# A minibinder against a Myroides META domain protein

A tyrosine on a long loop was the landmark of this site, with a helix and another loop nearby. The target was a META domain-containing protein from an unclassified Myroides, possibly just one domain of it. Every structure and binding verdict here came from computation, with no experiment behind it.

Target sequence: MKKLGLGIAVVCALITAGCKSQAVQSEQNQSQMTTPTKTFEIEGEWVLIDMKSHYMTDETLEDLFPVKIPFMVVDAKEMMIYGNNGCNVYRGPIKQLDEQRFILDKGVASTLKYCSGVKQTVYMQVLGEVKEYKVENDTLLLHSKDEKVYLKFKKSK

Starting binder, 83 residues: QWAFFFQPEFYASQAREYIRLLREALERGDLRKVRDLLEYFEQLLRIVDRKVEENRDSPDYRELKSAQALFRENLAYFRRALQ

Predicted structure:
């Protein structure tokens, strides 16, 4: 799905044997442009402090994640996330991010080490269902469109 | 090495892997490990059951139904092994 962006650059390189204006180099007559980088409040490192899922009842976070509390790092510049789901590292692309929406790509992946009792799959399922976000006072809320499931994080760095 | 949690193929892949792990643990008599693995197996089935219901009109439906069948066909066998 996201591989399309990678092929464009390669095609140009393959055919440049006849390119007379390969100037690269030199600077080319191309001037550098600086534009304001758009920033989003979701950028940064976030540690889980609350979760609601279709697959839990009254468990505490300590009950669900006895080994490590999940965290997520959002890199809006690269449109990527990474973190730990309570047992395993995960990473992958953000599909859509604006001032309200946060939607992950199907290419998000995790390692699969076994950790007895850790509910990493429950965390990952909510993360795949969230569609929108809010940031208030260093608290990040990710939630489904109908708000029935959510992840709530505290900023850590 | 890498599992794609947001793709429907994840569930059949996990069912096959856990069936293998469960059979290995049962063959060596490690009933605590069988119990722990089965708890996760059952949790995955609860997730698949919901996703099948939610995705009846989705292209993902056939893969999710296939995974559901794989979990259900094996569950009774492993539950009896712990009785």
């Amino acid at each position: 799905m996201k591989k399309l962006g990678l092929g464009i650059a390669v095609v140009c390189a393959l055919i440049t044997a006849g390119c007379k204006s390969q100037a690269v180099q030199s600077e080319q007559n191309q001037s550098q442009m600086t534009t304001p980088t758009k920033t989003f409040e979701i950028e940064g490192e976030w540690v889980l402090i609350d979760m609601k899922s279709h697959y839990m009842t009254d468990e505490t976070l300590e009950d669900l994640f006895p080994v490590k509390i999940p965290f997520m790092v959002v890199d809006a510049k690269e449109m990527m996330i990474y973190g730990n789901n309570g047992c395993n590292v995960y990473r992958g692309p953000i599909k859509q991010l604006d001032e309200q929406r946060f939607i992950l790509d199907k290419g998000v992946a995790s390692t699969l080490k076994y950790c007895s009792g850790v509910k990493q799959t429950v965390y990952m399922q909510v993360l795949g269902e969230v569609k929108e976000y809010k940031v208030e006072n260093d608290t990040l809320l990710l939630h489904s469109k109908d708000e029935k499931v959510y992840l709530k994080f505290k900023k850590s760095k | 090495q890498w599992a794609f949690f947001f793709q429907p193929e994840f569930y059949a892949s996990q069912a096959r892997e856990y069936i293998r792990l469960l059979r290995e643990a049962l063959e060596r008599g490690d009933l605590r490990k069988v119990r722990d693995l089965l708890e996760y197996f059952e949790q995955l089935l609860r997730i698949v059951d919901r996703k099948v219901e939610e995705n009846r009109d989705s292209p993902d439906y056939r893969e999710l139904k296939s995974a559901q069948a794989l979990f259900r066909e094996n569950l009774a066998y492993f539950r009896r092994a712990l009785q």

The binder's opening loop lay along target residues Leu104 to Leu112. Its first two helices met the target's Gln125, and the second also reached Tyr114, His54 and Tyr55. Each variant made a few changes to the parent sequence, meaning the best binder so far, and was compared with it.

## The opening loop and second helix

F5L+Y40A+F71V: a better binder, by prediction. In the binder's loop, Phe5 had rested against target Ser110, Leu112, Thr121 and Met124. Leu5 kept Ser110 and Met124, added Ala109 and formed a backbone hydrogen bond with Val108. Ala40 gave up the tyrosine's hydrogen bond to target Thr121, which binder Phe10 now touched, and position 71 stayed clear of the target. Smaller side chains may have let the binder settle closer, though no single change could take the credit. This became the parent sequence.

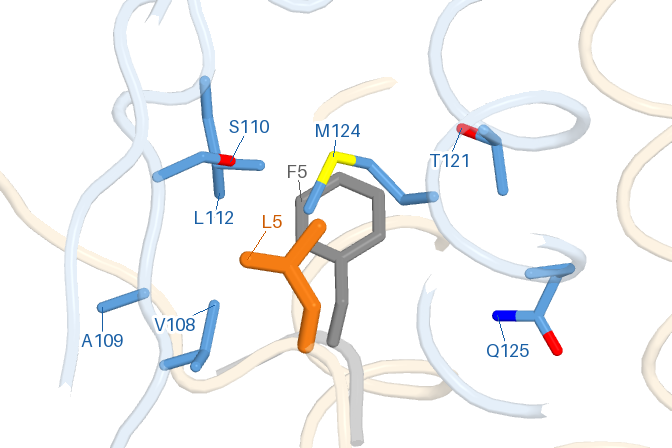
F5L beside target Val108, Ala109, Ser110 and Met124, with the old side chain gray, the new one orange and the target's residues blue. Here and below, any dashes link polar atoms that lie close in one sampled model; the description keeps to bonds found in a majority of the models.

For the K33E+L37M+A40I variant, the predicted strength of binding shrank. All three changes lay in the second helix. Met37 still met target Tyr114, but Glu33 only grazed the ring that Lys33 had leaned on. Ile40 reached target Gly117 and Lys119, so restoring bulk there added contacts without a net benefit.

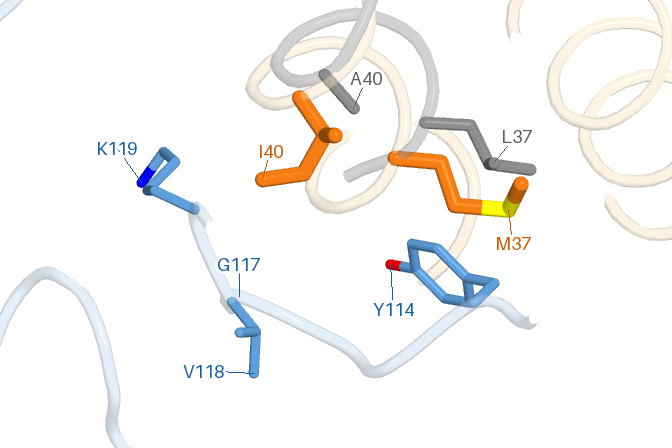
A40I and L37M near target Tyr114, Gly117 and Lys119.

Had A3S+K33L+R46Y gone ahead, the parent sequence would have been the better predicted binder. Ser3 preserved the backbone hydrogen bond to target Ser110 and the contact with Leu112. Leu33 stayed against target Tyr114, and Tyr46 met Tyr55 more fully than the arginine had. These contacts did not explain the decline.

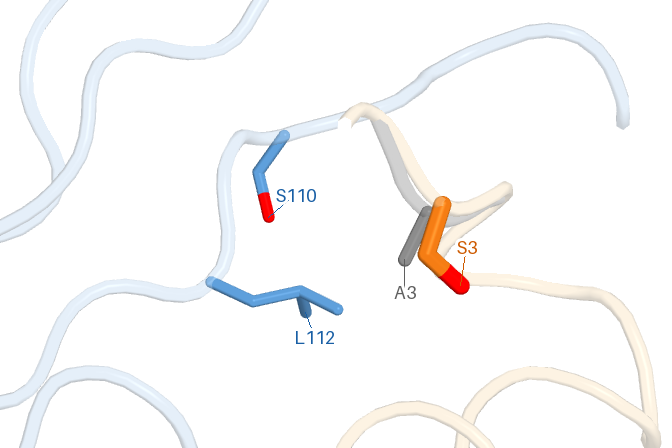
A3S beside target Ser110 and Leu112.

## Around the target's Tyr114 and Gln125

The L21V+L37V variant showed improved binding in the model. These positions, on the first and second helices, both touched target Tyr114 before and after. Elsewhere, binder Phe10 gained target Leu112, and binder Phe6 traded Val108 for Asp105 and Lys106. Valine is greasy but shorter than leucine, so the pair plausibly gave the tyrosine a better-fitting seat. Both changes joined the parent sequence.

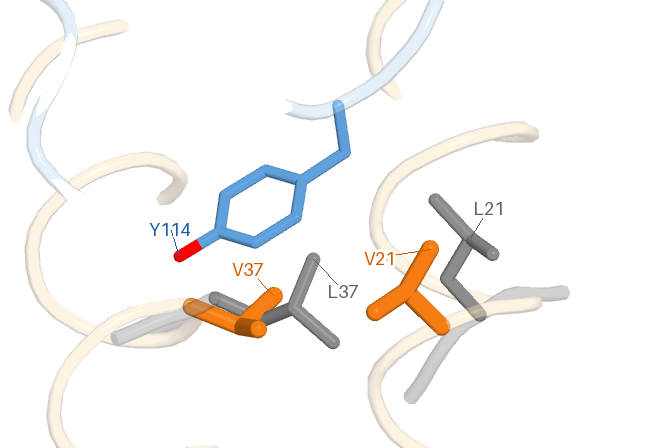
L21V and L37V at target Tyr114.

Here Y11E+S13K kept predicted binding about steady. In the first helix, Glu11 abandoned the tyrosine's hydrogen bond and packing with target Gln125, and binder Lys51 lost its bond to that residue too. Position 13 only brushed target Leu112 either way. The Gln125 bonds therefore looked dispensable, though new contacts with target Thr121 and Tyr55 may have compensated. The parent stayed.

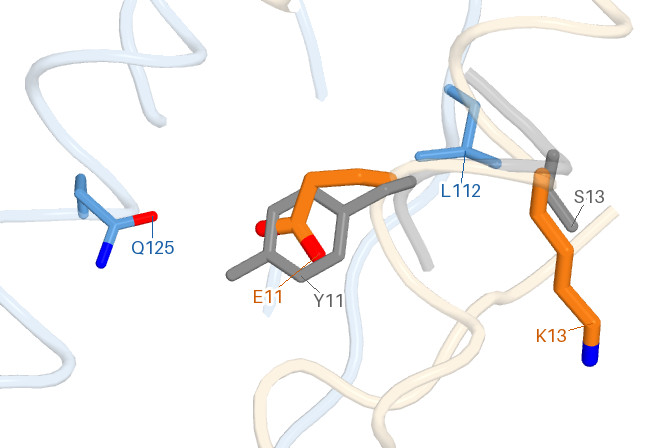
Y11E and S13K with target Leu112 and Gln125.

Judged against the parent sequence, the L44P+R50N variant's modelled hold was looser. Binder Arg50 had hydrogen-bonded to target His54 and lain against both it and Tyr55, whereas the shorter Asn50 reached only Tyr55, with a hydrogen bond. Position 44 hardly met the target, but a proline could have distorted the second helix. Either change might have been responsible.

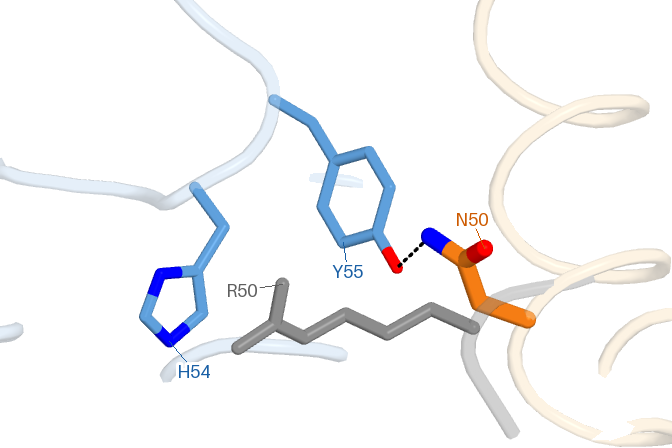
R50N beside target His54 and Tyr55.

## Along the target's long loop

F10N+V21I: a much worse binder, as computed. Binder Phe10 had covered target Leu112, and the small, polar Asn10 found no lasting partner. Ile21 still touched target Tyr114. Losing a hydrophobic partner for Leu112 seemed a likely cost, although the extra bulk at 21 could also have contributed.

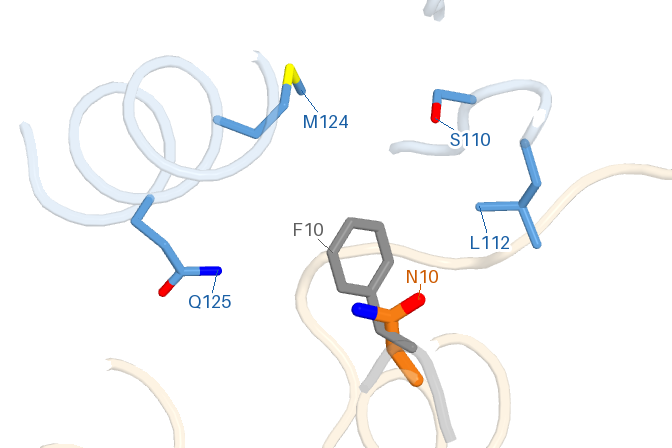
F10N near target Ser110, Leu112, Met124 and Gln125.

For the F4H+F6Q+Q43D variant, the expected strength of binding fell. His4 kept the contacts with target Gly107 and Ala109. Gln6 hydrogen-bonded to the backbone of target Gly128 but surrendered the ring's packing against Leu104, Asp105 and Lys106. In the second helix, Asp43 swapped contact with target Val122 for a salt bridge to Lys119. The new polar links apparently did not repay the lost packing.

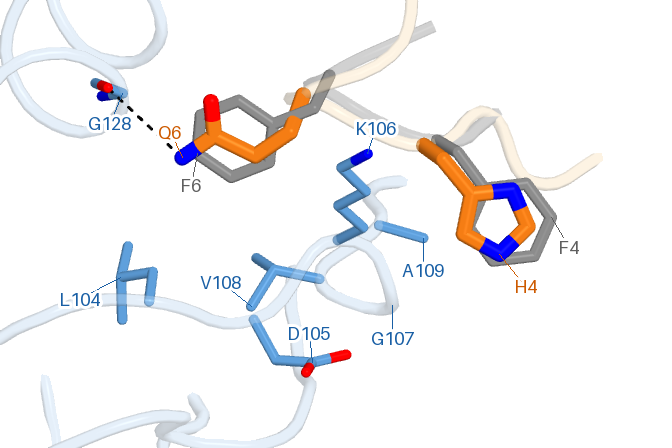
F6Q and F4H along target Leu104 to Ala109 and Gly128.

Had F4L+Y18F+V21F gone ahead, the parent sequence would have been by far the better predicted binder. Leu4 held target Gly107 but lost Ala109. In the first helix, Phe18 drifted to the edge of target Tyr114, while Phe21 met both that ring and Lys113. A large side chain at 21 may have crowded the loop, though its effect was not isolated.

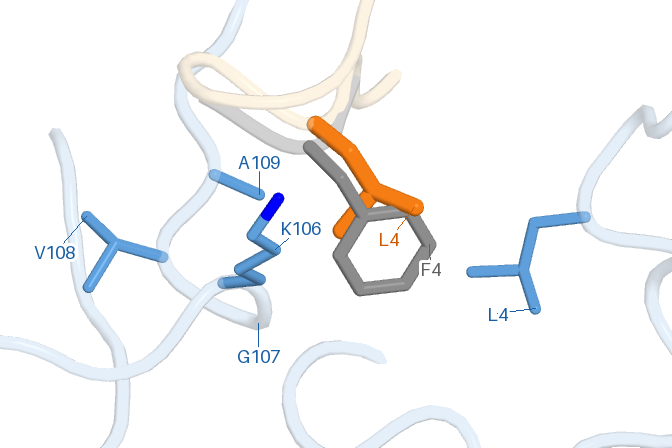
F4L near target Gly107 and Ala109, with the old binder laid onto the new pose.

The Y11T+V37F variant showed sharply reduced binding in the model. Thr11 scarcely reached target Gln125, but Glu11 had lost that contact with no overall penalty. Suspicion thus fell more on Phe37, which still touched target Tyr114 while its neighbor Asp36 lost a hydrogen bond to target Ser116. The ring was probably too bulky for the valine's place.

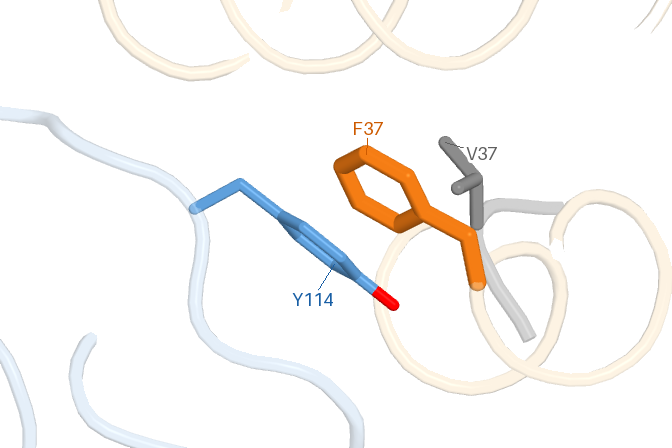
V37F against target Tyr114.

Here F6Y+Y18I left predicted binding roughly level. Tyr6 retained the phenylalanine's contacts with target Leu104, Asp105, Lys106 and Gly128, adding a hydrogen bond to the Gly128 backbone. Ile18 largely let go of target Tyr114, and hydrogen bonds to target Leu112 and Ser116 disappeared. Gains and losses may have cancelled, or each may have been small. Neither change was kept.

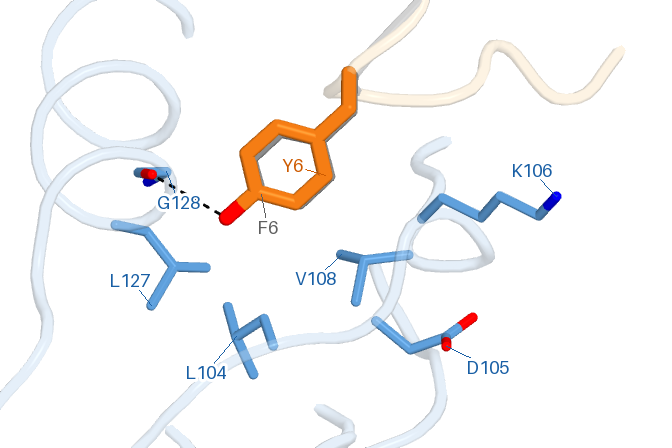
F6Y among target Leu104, Asp105, Lys106 and Gly128.

Judged against the parent sequence, the F10P+E17R+Y18M variant's computed hold was far looser. No reliable placement emerged, so only the old contacts could be read. Binder Phe10 had met target Leu112, Tyr18 had met Tyr114, and Glu17 had lain against Lys113 while hydrogen-bonding to the Tyr114 backbone. Proline may have disturbed the first helix, and arginine would put a positive charge beside the target's lysine.

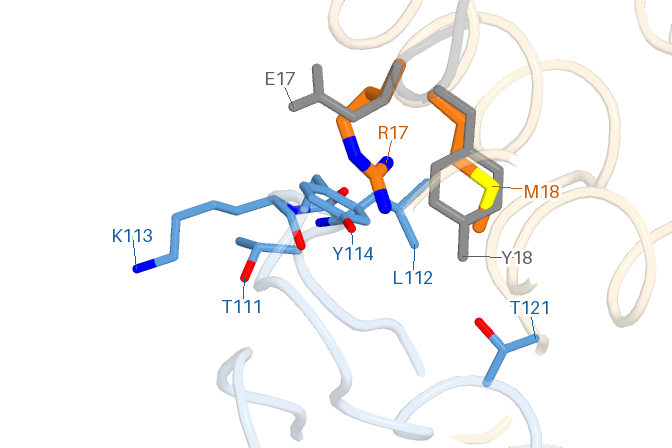
E17R and Y18M near target Leu112, Lys113 and Tyr114, with the variant laid onto the earlier design's pose.

## Where the binder's helices met the site

S13P+Q14K+R50H: a far poorer binder, by prediction. Pro13 remained peripheral but sat within the first helix, which it could have strained. Lys14 stayed against target Leu112, exchanging the glutamine's hydrogen bond to that backbone for one to Gln120. His50, like Asn50 earlier, bonded to target Tyr55 and lost His54.

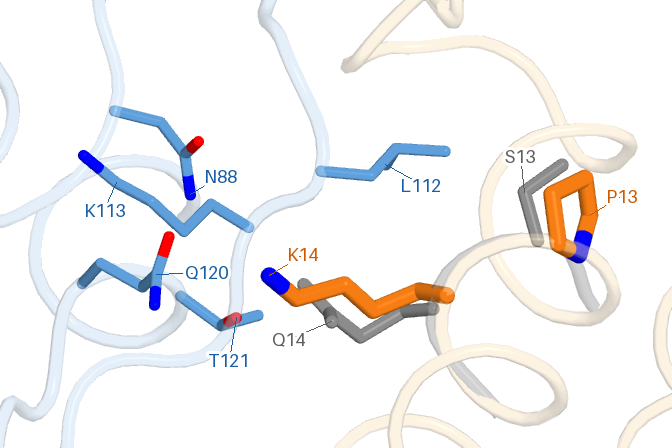
Q14K and S13P near target Leu112, Lys113 and Gln120.

For the A3I+F10L+I47R variant, the modelled strength of binding dropped steeply. Ile3 kept the backbone bond to target Ser110, and both it and Leu10 touched Leu112. The clearest loss was in the second helix, where Ile47 had nestled among target Tyr55, Thr121 and Gln125. Arg47 merely skimmed the last two, suggesting that a long, charged chain fitted poorly there.

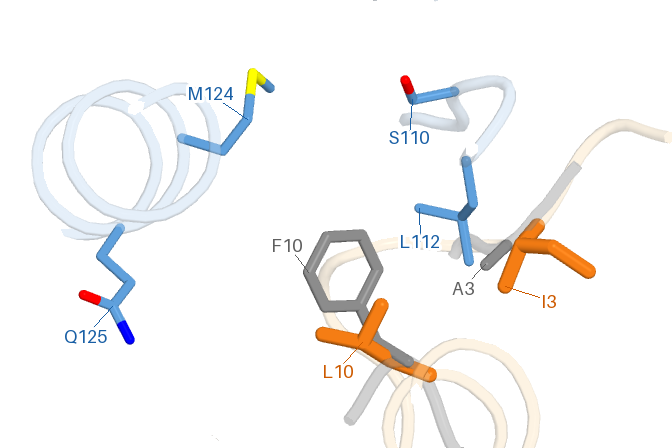
A3I and F10L near target Ser110, Leu112 and Met124.

Had E17D+V37Y+R50M gone ahead, the parent sequence would have been much the stronger binder in the model. The variant could not be positioned with any certainty. Asp17 may have been too short for the target's Tyr114 backbone, and Tyr37 too large beside its ring. Met50 lacked the arginine's means of hydrogen-bonding to target His54.

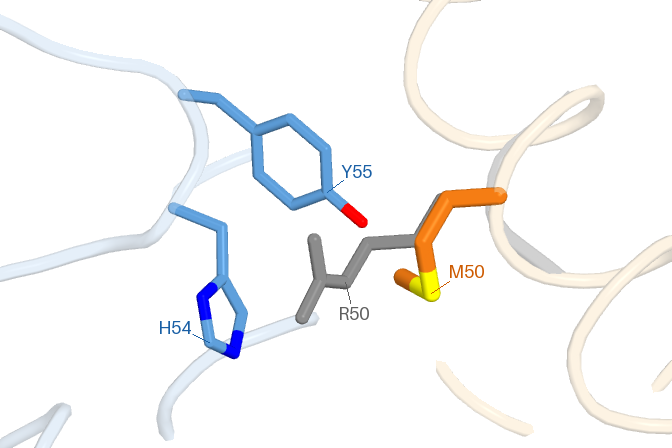
R50M near target His54 and Tyr55, with the variant laid onto the earlier design's pose.

The F6Y+R46E variant showed essentially unchanged predicted binding. Tyr6 again kept the ring's contacts and bonded to the backbone of target Gly128. Glu46 leaned on target Tyr55, which the arginine had only brushed. Both changes seemed tolerated, but the extra contacts brought no evident gain, and the parent stayed.

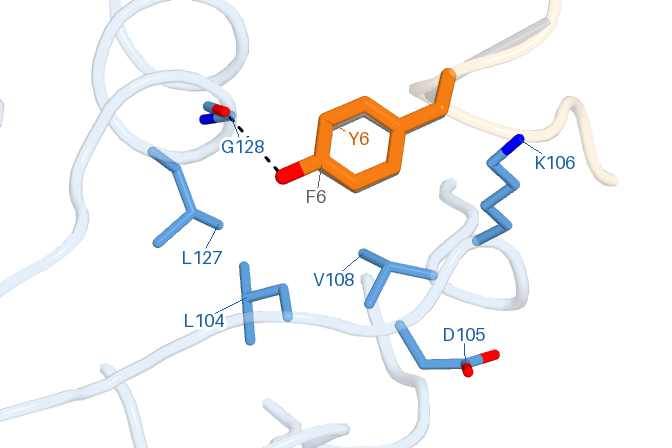
F6Y with target Leu104, Lys106 and Gly128.

Here Q14H+E17P greatly lowered computed binding. His14 touched target Leu112 and Thr121 but lost the hydrogen bond to the Leu112 backbone. Pro17 gave up target Lys113 and the bond to the Tyr114 backbone, and may also have bent the first helix. Together they removed polar links that probably helped align that helix with the target's loop.

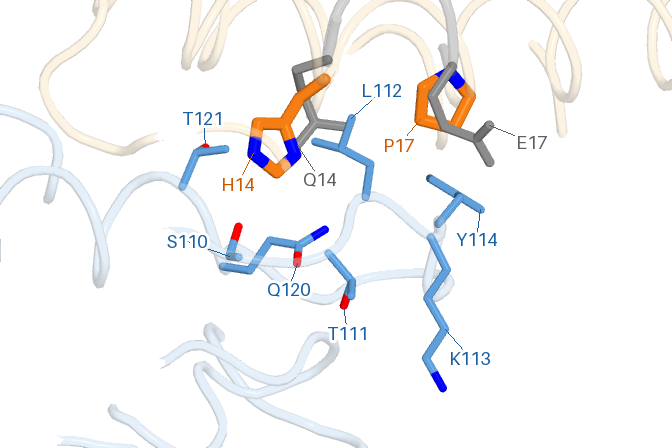
Q14H and E17P along target Leu112, Lys113, Tyr114 and Thr121.

Judged against the parent sequence, the F6L+R46E+I47T variant's predicted hold was weaker. Leu6 kept target Leu104, Lys106 and Gly128 but lost Asp105. Thr47 hydrogen-bonded to target Tyr55 and still touched Gln125, yet lost Thr121. Glu46 again met target Tyr55 and had been tolerated before, so reduced packing at 6 or 47 was the likelier cause.

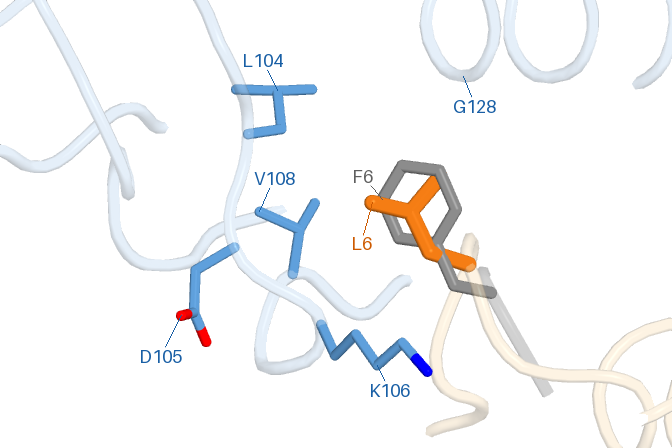
F6L among target Leu104, Asp105, Lys106 and Gly128.

## The whole interface

The best design carried F5L+L21V+L37V+Y40A+F71V. It had a confidently modelled interface and was predicted to bind far better than the starting sequence.

Final binder: QWAFLFQPEFYASQAREYIRVLREALERGDLRKVRDVLEAFEQLLRIVDRKVEENRDSPDYRELKSAQALVRENLAYFRRALQ

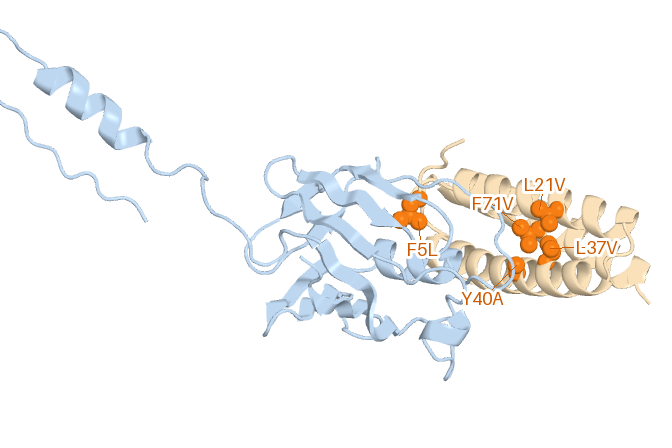
The final complex, with the target pale blue, the binder pale orange and the side chains that differ from the start as orange spheres.

Because changes always came in groups, the preferences at single positions remained inferences. The predictions favored compact hydrophobic residues, binder Val21 and Val37, against the target's Tyr114, along with a small Ala40 nearby. They favored an opening loop whose Ala3 and Leu5 made backbone hydrogen bonds to target Ser110 and Val108, with Trp2 and Phe4 alongside and either phenylalanine or tyrosine at 6, near target Leu104 and Gly128.

In the first helix, they favored aromatic Phe10 over target Leu112, with polar Gln14 and Glu17 bonding to the backbone of the target's loop. In the second, they favored hydrophobic Ile47 among target Tyr55, Thr121 and Gln125, and a long Arg50 reaching target His54. Binder positions 11, 18 and 46 each tolerated one replacement.

The predictions argued against aromatic bulk at 21 or 37, prolines in the helices, and trading hydrophobic packing for an extra hydrogen bond or salt bridge.